Designing an antibody Fv against a DUF4926 domain-containing protein

The target, a DUF4926 domain-containing protein from Methylobacteriaceae: MPGLFGTVSLRSDHTAWDGERVPAGASGTVVEILKDGEAYVVDIAEPFDTVATVRATELDVVVDNG

The starting heavy and light chains, each numbered sequentially: VH: EVQLVESGGGLVQPGGSLRLSCAASGFTLSSHDTHWVRQAPGKGLEWVSAIAVVRSRIYYADSVKGRFTISRDNSKNTLYLQMNSLRAEDTAVYYCARMDPVYKDSGGYKDVWGQGTLVTVSS VL: DIQMTQSPSSLSASVGDRVTITCQASQDISDDLNWYQQKPGKAPKLLIYDATTLATGVPSRFSGSGSGTDFTFTISSLQPEDIATYYCQQTLTILLTFGQGTKVEIK

Modelled complex:
Amino acid sequence: MPGLFGTVSLRSDHTAWDGERVPAGASGTVVEILKDGEAYVVDIAEPFDTVATVRATELDVVVDNG
Amino acid sequence: EVQLVESGGGLVQPGGSLRLSCAASGFTLSSHDTHWVRQAPGKGLEWVSAIAVVRSRIYYADSVKGRFTISRDNSKNTLYLQMNSLRAEDTAVYYCARMDPVYKDSGGYKDVWGQGTLVTVSS
Amino acid sequence: DIQMTQSPSSLSASVGDRVTITCQASQDISDDLNWYQQKPGKAPKLLIYDATTLATGVPSRFSGSGSGTDFTFTISSLQPEDIATYYCQQTLTILLTFGQGTKVEIK
């Protein structure tokens, strides 16, 4: 389980908060932990700057600050 | 004691401008995703715009992009909607609301709405 | 954007009847779905969040079910004070979208 401010990458494509597609392999920082760790708000930096809500099963942990 | 109060609605001609204000009390606006939602007379709810907590990111519905500007003054704990190039289809009651885009904890009620302010765009 | 299709657009029922309203999302939104009640001249009131969880102070005759794309809102025994318009709302994205609304009336 990644902690707050941990670095994660997405295992599959997701819909960003603004409705745009975010591809698998996108990476960013956990900025909020939801539903007791079932989902995460990720501030995505790569491949482009956006935000997505991602379920725990769809994340690969790159850096765990938690 | 948590409250949102809208003001600034009124009658305006097409092409005109209005600025709506939404004063918050009992909580800090910048700690929550905050939204404008409108409702045309006799119609359903339509989301308009938001400022998110995450990097203070700003989002607009396609129907208002380029015409409306959402902003927040943290020192006044007030959310604003600057509406330019107004059209008849912008006629609605405008609500400000605290609604996070995803539920942030497992047990809490997070939803706060103002009473609404009426904007009428008519020649 | 995520489209929310709500059905029916209106209904009329007797006091004590079971009322069912459905909402369908254009994509999987998991349980990120709220139900609102709106009475004339008032702001919407949150009844149910996360598809199934009753908001504080909401009577137990209201319930929600579903996950993914298909959601159901139920009033187990309609009361006169339940005359209102009901909306579903997706909350997966910040571009919050509402269903078209269901007007509920007493016969």

All structures and binding outcomes here are computed predictions, and none is measured in an experiment.

1. Problem: Is heavy p.Tyr59Arg + light p.Asp32Ser a favourable change for binding? Solution: No, it is predicted to be unfavourable, so the start remains the working design. Heavy Tyr59 in CDR-H2 normally rests against target Trp17 and Asp18, while light Asp32 in CDR-L1 forms a salt bridge with target Lys35. The mutant has no reliable pose, so losing the ring, the charge or both could be responsible.

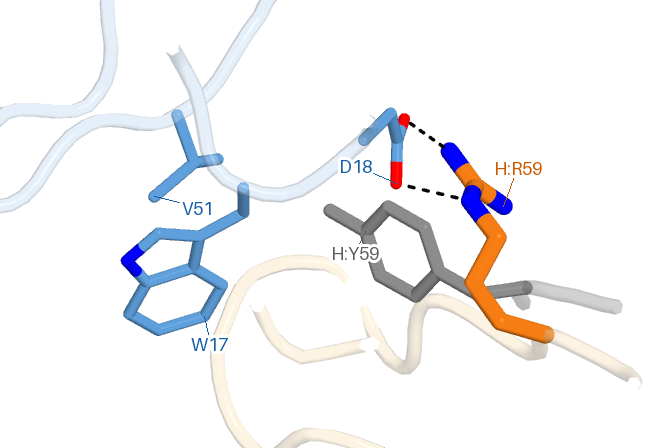
Heavy p.Tyr59Arg beside target Trp17, Asp18 and Val51, with the old side chain gray, the new one orange and target residues blue. Here and below, any dashes link polar atoms that lie close in one sampled model; the discussion ignores those that don't recur across predictions.

2. Problem: Would heavy p.Arg57Pro + p.Pro101Leu + p.Ser106Gly + light p.Leu95Phe make binding worse or better? Solution: Worse, the prediction says. Proline cannot reproduce the salt bridges from heavy Arg57 in CDR-H2 to target Asp43 and Asp49. Light Leu95 in CDR-L3 originally touches target Asp18, whereas heavy Pro101 and Ser106 in CDR-H3 have no steady contact. The mutant's placement is too uncertain to assign blame.

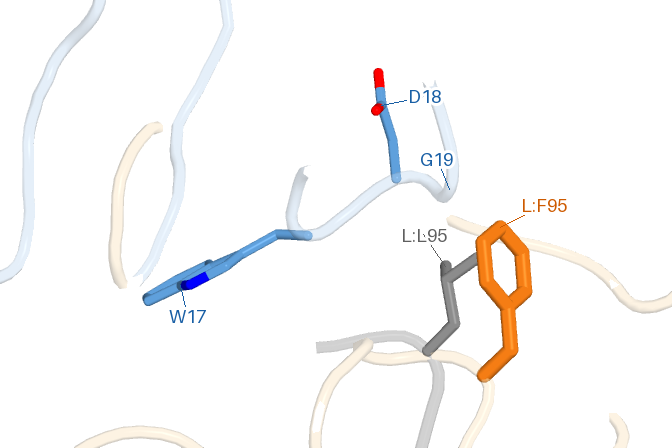
Light p.Leu95Phe beside target Trp17, Asp18 and Gly19.

3. Problem: Does light p.Thr93Gln strengthen, weaken or preserve binding? Solution: It roughly preserves it, by this estimate, and is not adopted. In CDR-L3, threonine packs against target Trp17, but glutamine only grazes target Thr15, Ala16 and Trp17. Light Gln27 also loses its hydrogen bond to target Thr15. Neither contact appears essential.

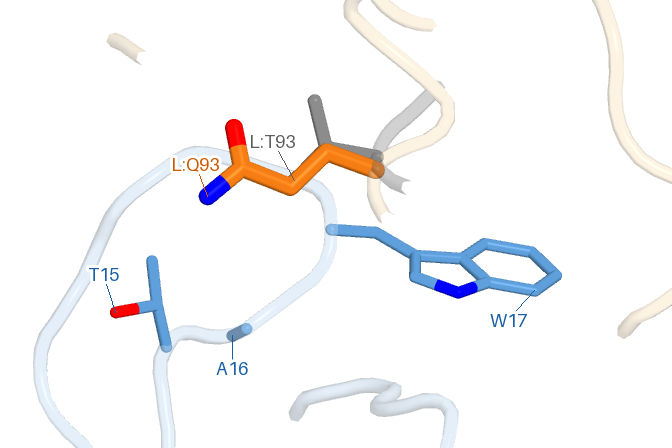
Light p.Thr93Gln beside target Thr15, Ala16 and Trp17.

4. Problem: Is the heavy p.Arg57Ala + p.Lys104Arg mutant going to bind worse? Solution: Yes, predicted binding is worse. Alanine gives up the salt bridges to target Asp43 and Asp49. In CDR-H3, arginine keeps lysine's charge but not its pairing with target Glu32. Heavy Arg55 picks up target Asp49 and the target Ile44 backbone, apparently without making up the loss.

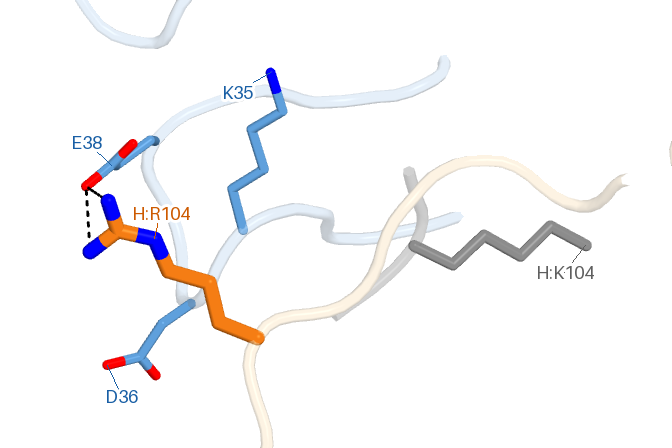
Heavy p.Lys104Arg near target Lys35, Asp36 and Glu38, with the old binder overlaid on the new pose.

5. Problem: Is heavy p.Ala52Tyr + p.Arg55Tyr a favourable change? Solution: No, it is computed to be unfavourable. In CDR-H2, heavy Ala52 only brushes target Trp17, while Tyr52 packs against target Trp17, Glu32 and Val41 and hydrogen-bonds to Glu32. However, heavy Tyr55 touches target Asp43 without arginine's salt bridge, and heavy Val54 leaves target Trp17. These losses may outweigh the added packing.

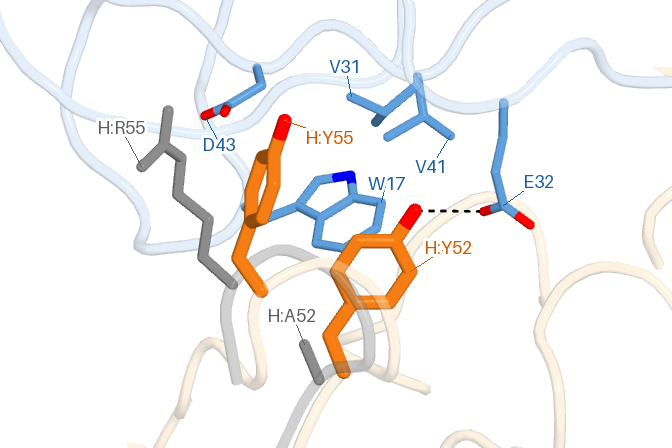
Heavy p.Ala52Tyr + p.Arg55Tyr among target Trp17, Val31, Glu32, Val41 and Asp43.

6. Problem: Would heavy p.Asp33Glu + p.Arg57Lys + p.Tyr59Met + light p.Ser30Gly make binding worse or better? Solution: Much worse, as modelled, with no dependable pose. Heavy Asp33 in CDR-H1 originally just skims target Trp17. The other mutations replace the arginine bridging target Asp43 and Asp49, the ring on target Trp17, and the CDR-L1 hydroxyl bonded to target Arg55. Keeping the charges unchanged is not enough here.

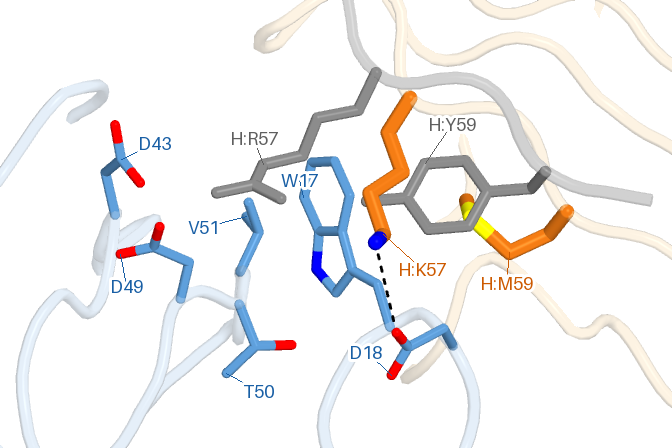
Heavy p.Arg57Lys + p.Tyr59Met near target Trp17, Asp18, Asp43 and Asp49.

7. Problem: Does heavy p.Asp105Ser + light p.Ile94Met strengthen, weaken or preserve binding? Solution: It strengthens it greatly, by this estimate, and becomes the working design. Light Met94 in CDR-L3 keeps isoleucine's packing on target Trp17 and adds a hydrogen bond between their backbones, perhaps because the flexible side chain lets the loop settle. Heavy position 105 in CDR-H3 has no steady contact before or after, though removing a negative charge may help against this acidic target. The two effects cannot be separated.

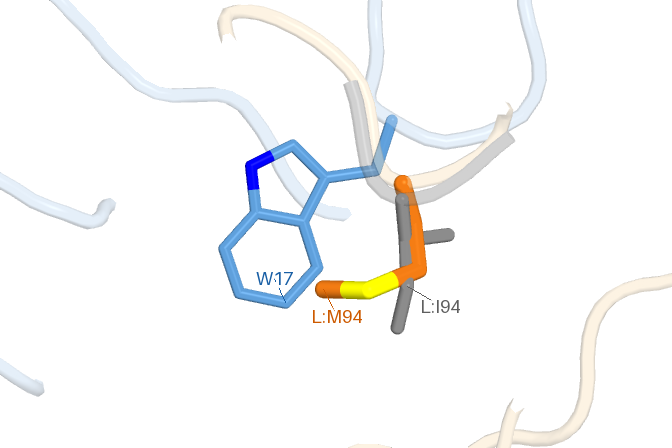
Light p.Ile94Met beside target Trp17.

8. Problem: Is the heavy p.Tyr103Phe + light p.Asp31Tyr mutant going to bind worse? Solution: Yes, it is expected to. Heavy Phe103 in CDR-H3 stays on target Leu34 and adds packing and a backbone hydrogen bond with target Lys35. Light Tyr31 in CDR-L1 gives up aspartate's salt bridge to that lysine and only grazes target Arg55. The bridge may matter more than relieving aspartate's repulsion from nearby target Glu38.

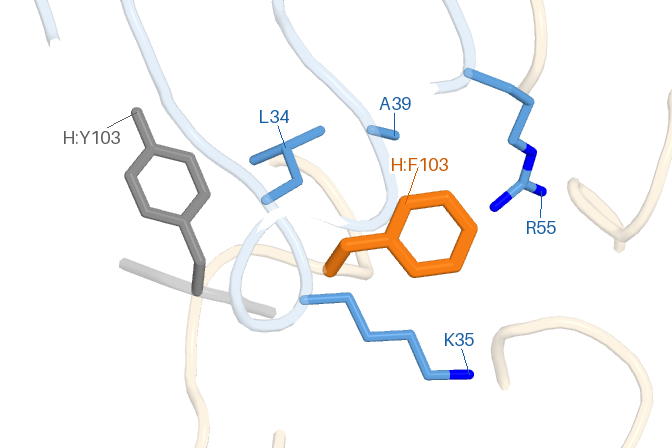
Heavy p.Tyr103Phe near target Leu34 and Lys35, with the old binder overlaid on the new pose.

9. Problem: Is heavy p.Ala52Leu + p.Tyr103His a favourable change? Solution: No, it is predicted to be strongly unfavourable. Heavy Leu52 packs against target Trp17, which alanine only brushes, and light Asp50 gains contact with target Lys35. The more polar heavy His103, however, loses tyrosine's hold on target Leu34. These contacts do not readily explain so large a drop.

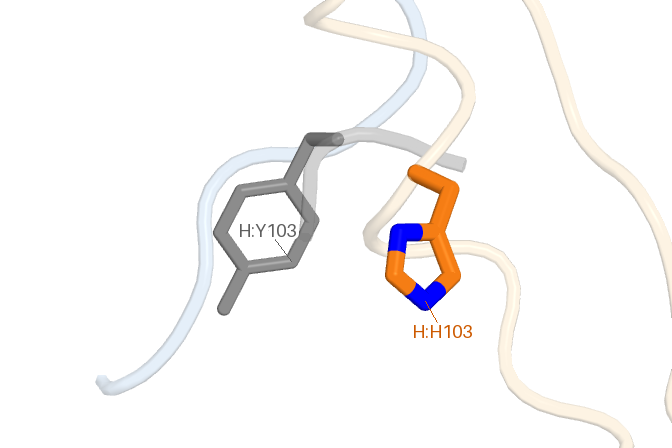
Heavy p.Tyr103His, with the old binder overlaid on the new pose and no target residue close enough to draw.

10. Problem: Would heavy p.Tyr59Phe + light p.Asp31Leu make binding worse or better? Solution: Far worse, in the prediction. Heavy Phe59 retains the packing on target Trp17 and Asp18. Light Leu31 cannot pair with target Lys35, and light Asp32 also abandons that lysine for target Arg55. Losing these bridges to Lys35 is a plausible cause, although the missing tyrosine hydroxyl may contribute.

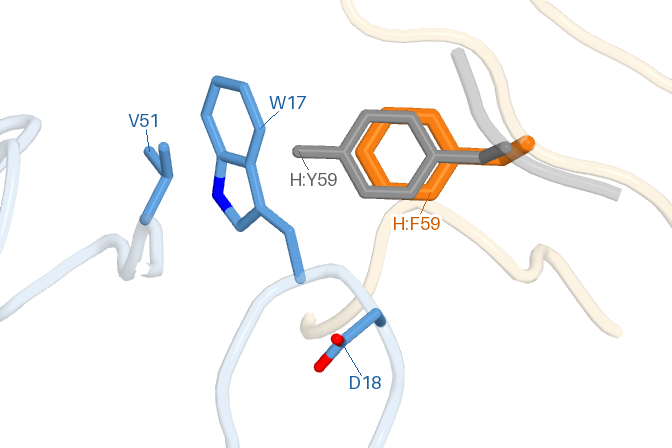
Heavy p.Tyr59Phe beside target Trp17, Asp18 and Val51.

11. Problem: Does heavy p.Arg55Tyr + p.Tyr59Met + p.Tyr103Phe + light p.Thr93Leu strengthen, weaken or preserve binding? Solution: It weakens it greatly, by this estimate. In the working design, heavy Arg55 bridges target Asp43 and Asp49, heavy Tyr59 and light Thr93 touch target Trp17, and heavy Tyr103 meets target Leu34. The mutant alters them all and has no trustworthy pose, leaving the cause open.

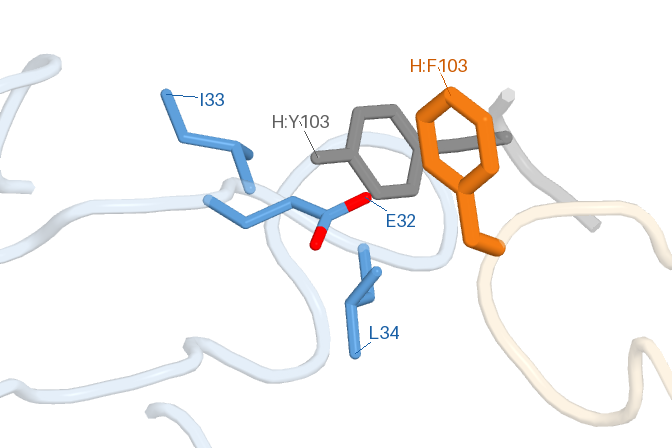
Heavy p.Tyr103Phe near target Glu32, Ile33 and Leu34.

12. Problem: Is the light p.Ser30Tyr mutant going to bind worse? Solution: No, it is predicted to bind better and becomes the working design. In CDR-L1, serine's hydrogen bond to target Arg55 gives way to tyrosine packing, and light Asp32 gains a salt bridge to the same arginine. An aromatic ring suits arginine's flat, charged end and may steady it for that pairing.

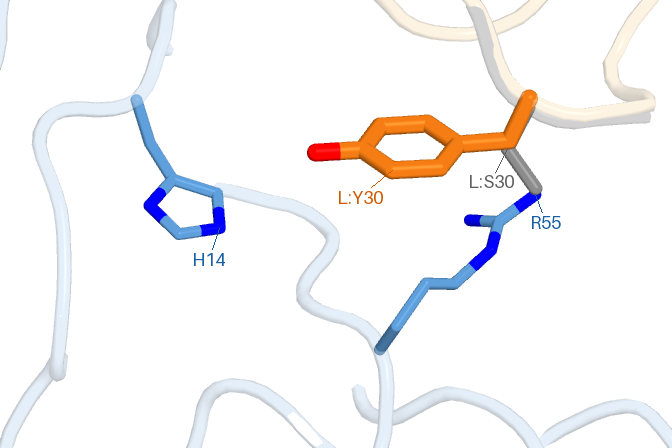
Light p.Ser30Tyr beside target His14 and Arg55.

13. Problem: Is heavy p.Pro101Ile + p.Val102Ala + p.Tyr103Ser + light p.Leu92Tyr a favourable change? Solution: Yes, it is computed to be favourable, and all four mutations enter the working design. Unlike proline, heavy Ile101 packs against target Trp17 and Leu34, while Ala102 keeps valine's contact with Leu34. Heavy Ser103 bonds backbone to backbone with target Lys35, which tyrosine only grazes by this stage, and heavy Lys104 regains target Glu32. Light Tyr92 in CDR-L3, like leucine, touches the target only lightly. A better-seated CDR-H3 may explain the gain, but no mutation is tested alone.

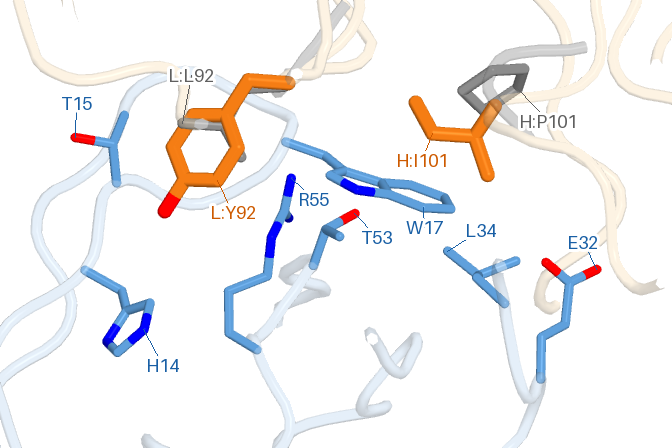
Light p.Leu92Tyr + heavy p.Pro101Ile near target Trp17, Leu34, Thr53 and Arg55.

14. Problem: Would light p.Thr93Glu + p.Met94Leu make binding worse or better? Solution: Much worse, as modelled. Both positions still pack against target Trp17, and light Leu94 keeps the backbone hydrogen bond, so that bond alone is insufficient. Elsewhere, heavy Arg57 loses target Asp49, heavy Ala102 leaves target Leu34, and light Asp50 stops packing on target Lys35. The added charge or altered shape may shift the whole fit.

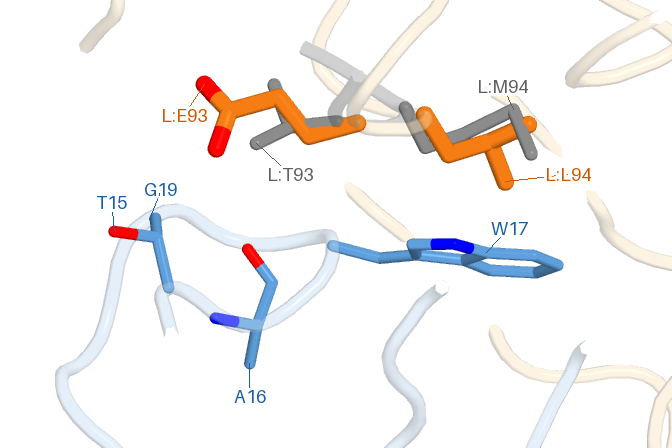
Light p.Thr93Glu + p.Met94Leu beside target Thr15, Ala16, Trp17 and Gly19.

15. Problem: Does light p.Asp31Trp + p.Thr93Phe + p.Met94Ile + p.Leu95Thr strengthen, weaken or preserve binding? Solution: It weakens it sharply, by this estimate. Light Trp31 replaces salt bridges to target Lys35 and Arg55 with packing, and light Phe93 spreads over target Thr15, Ala16 and Trp17. Light Ile94 loses the backbone bond to target Trp17, and light Thr95 lets go of target Asp18. Extra aromatic surface seems a poor substitute for these interactions.

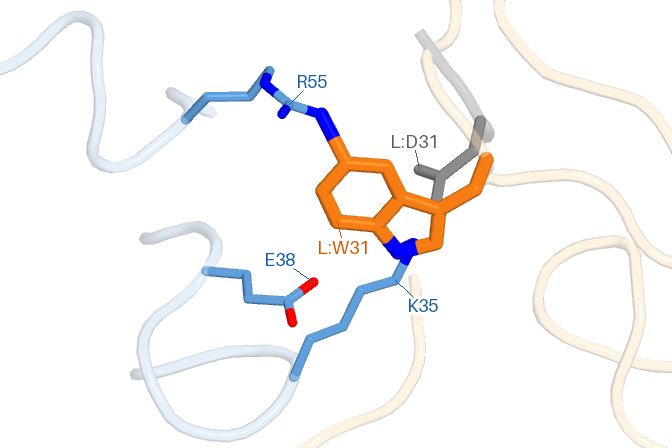
Light p.Asp31Trp beside target Lys35, Glu38 and Arg55.

16. Problem: Is the heavy p.Ser103Leu + p.Ser105Tyr + light p.Ile29Phe + p.Tyr92Trp mutant going to bind worse? Solution: Yes, far worse by prediction. Heavy Tyr105 gains packing on target Lys35, and light Trp92 on target Thr53 and Arg55. But heavy Leu103 loses the backbone bond to target Lys35, light Phe29 in CDR-L1 loses a faint touch on target Arg55, and light Asp32 no longer bridges that arginine. The added bulk may displace useful polar contacts.

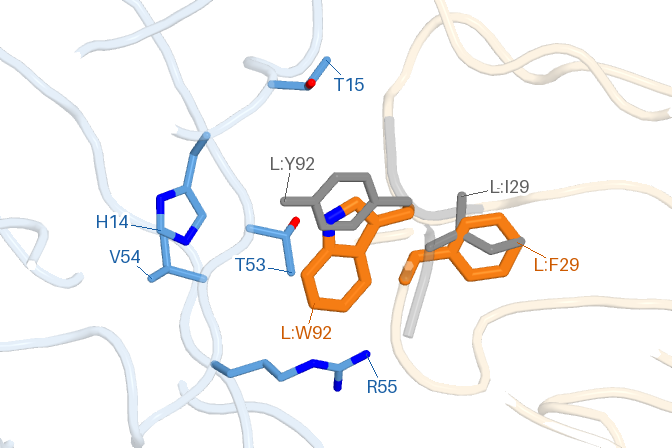
Light p.Tyr92Trp + p.Ile29Phe near target His14, Thr15, Thr53 and Arg55.

17. Problem: Is heavy p.Ser105Tyr + light p.Asp50Trp + p.Tyr92Leu + p.Leu95Arg a favourable change? Solution: No, the prediction is unfavourable. Light Trp50 in CDR-L2 packs against target Leu34 and Lys35 but forfeits aspartate's salt bridge to the lysine. Light Arg95 stays on target Asp18 and adds a backbone bond to target Trp17, while light Leu92 and heavy Tyr105 make little or no contact. Heavy Ile101 and Ser103 lose target Leu34 and Lys35 respectively, suggesting that CDR-H3 is unseated.

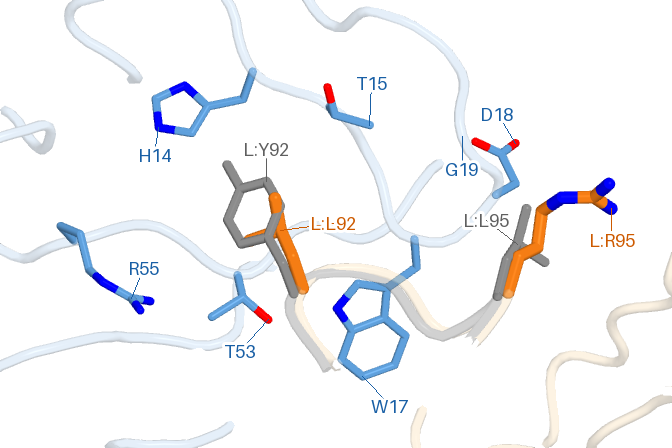
Light p.Leu95Arg + p.Tyr92Leu near target Trp17, Asp18, Thr53 and Arg55.

18. Problem: Would light p.Asp32Pro make binding worse or better? Solution: Worse, as computed, so the working design stands. Proline makes no steady contact where aspartate bridges target Lys35 and Arg55. Heavy Ile101, Ser103 and Lys104 also lose contacts with the target. The aspartate probably helps hold this region together, although proline's rigid backbone could add to the damage.

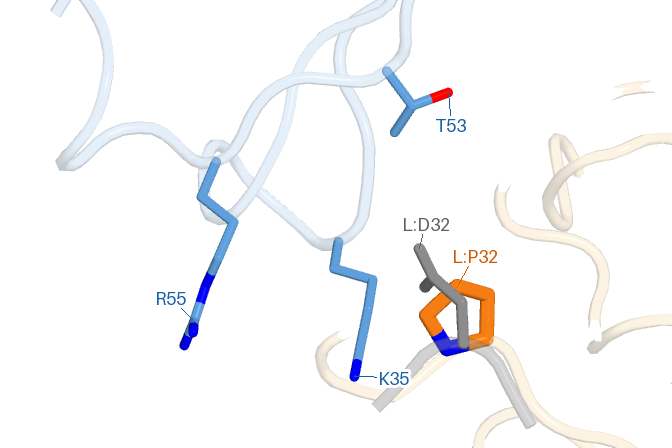
Light p.Asp32Pro near target Lys35, Thr53 and Arg55.

The best design overall is mutant 13, which carries heavy p.Pro101Ile + p.Val102Ala + p.Tyr103Ser + p.Asp105Ser + light p.Ser30Tyr + p.Leu92Tyr + p.Ile94Met. It is predicted to bind far better than the start, with a confidently modelled interface.

Its sequence: VH: EVQLVESGGGLVQPGGSLRLSCAASGFTLSSHDTHWVRQAPGKGLEWVSAIAVVRSRIYYADSVKGRFTISRDNSKNTLYLQMNSLRAEDTAVYYCARMDIASKSSGGYKDVWGQGTLVTVSS VL: DIQMTQSPSSLSASVGDRVTITCQASQDIYDDLNWYQQKPGKAPKLLIYDATTLATGVPSRFSGSGSGTDFTFTISSLQPEDIATYYCQQTYTMLLTFGQGTKVEIK

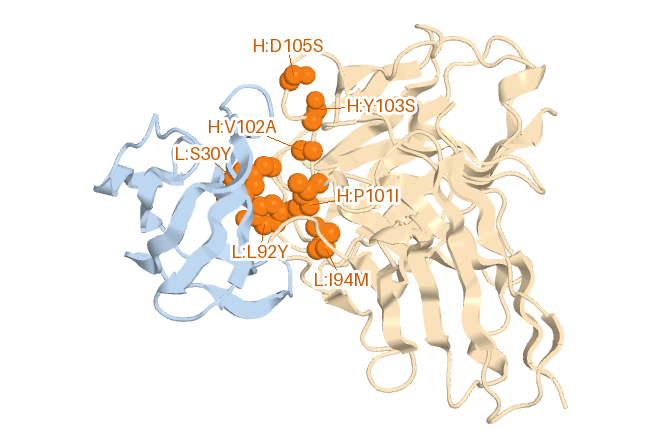
The whole final complex, with the target pale blue, the binder pale orange and side chains that differ from the start as orange spheres.

What does this target want from a binder? The predictions favour hydrophobic and aromatic side chains around target Trp17: heavy Val54, Tyr59 and Ile101, and light Met94, whose backbone also bonds to it. Target Leu34 is met by heavy Ile101 and Ala102, with the small heavy Ser103 bonding to the backbone of target Lys35.

They also favour matched charges. Heavy Arg55 and Arg57 face target Asp43 and Asp49, and heavy Lys104 pairs with target Glu32. Light Asp31, Asp32 and Asp50 surround target Lys35, the first two also reaching target Arg55, against which light Tyr30 lays its ring.

The predictions disfavour trading these charges for bulk, enlarging heavy Ala52, or replacing heavy Tyr59 or light Met94. Most of those warnings come from combined mutations, so they are less certain than the single-mutation evidence for light Tyr30 and against proline at light position 32. New packing looks most useful when it leaves the salt bridges in place.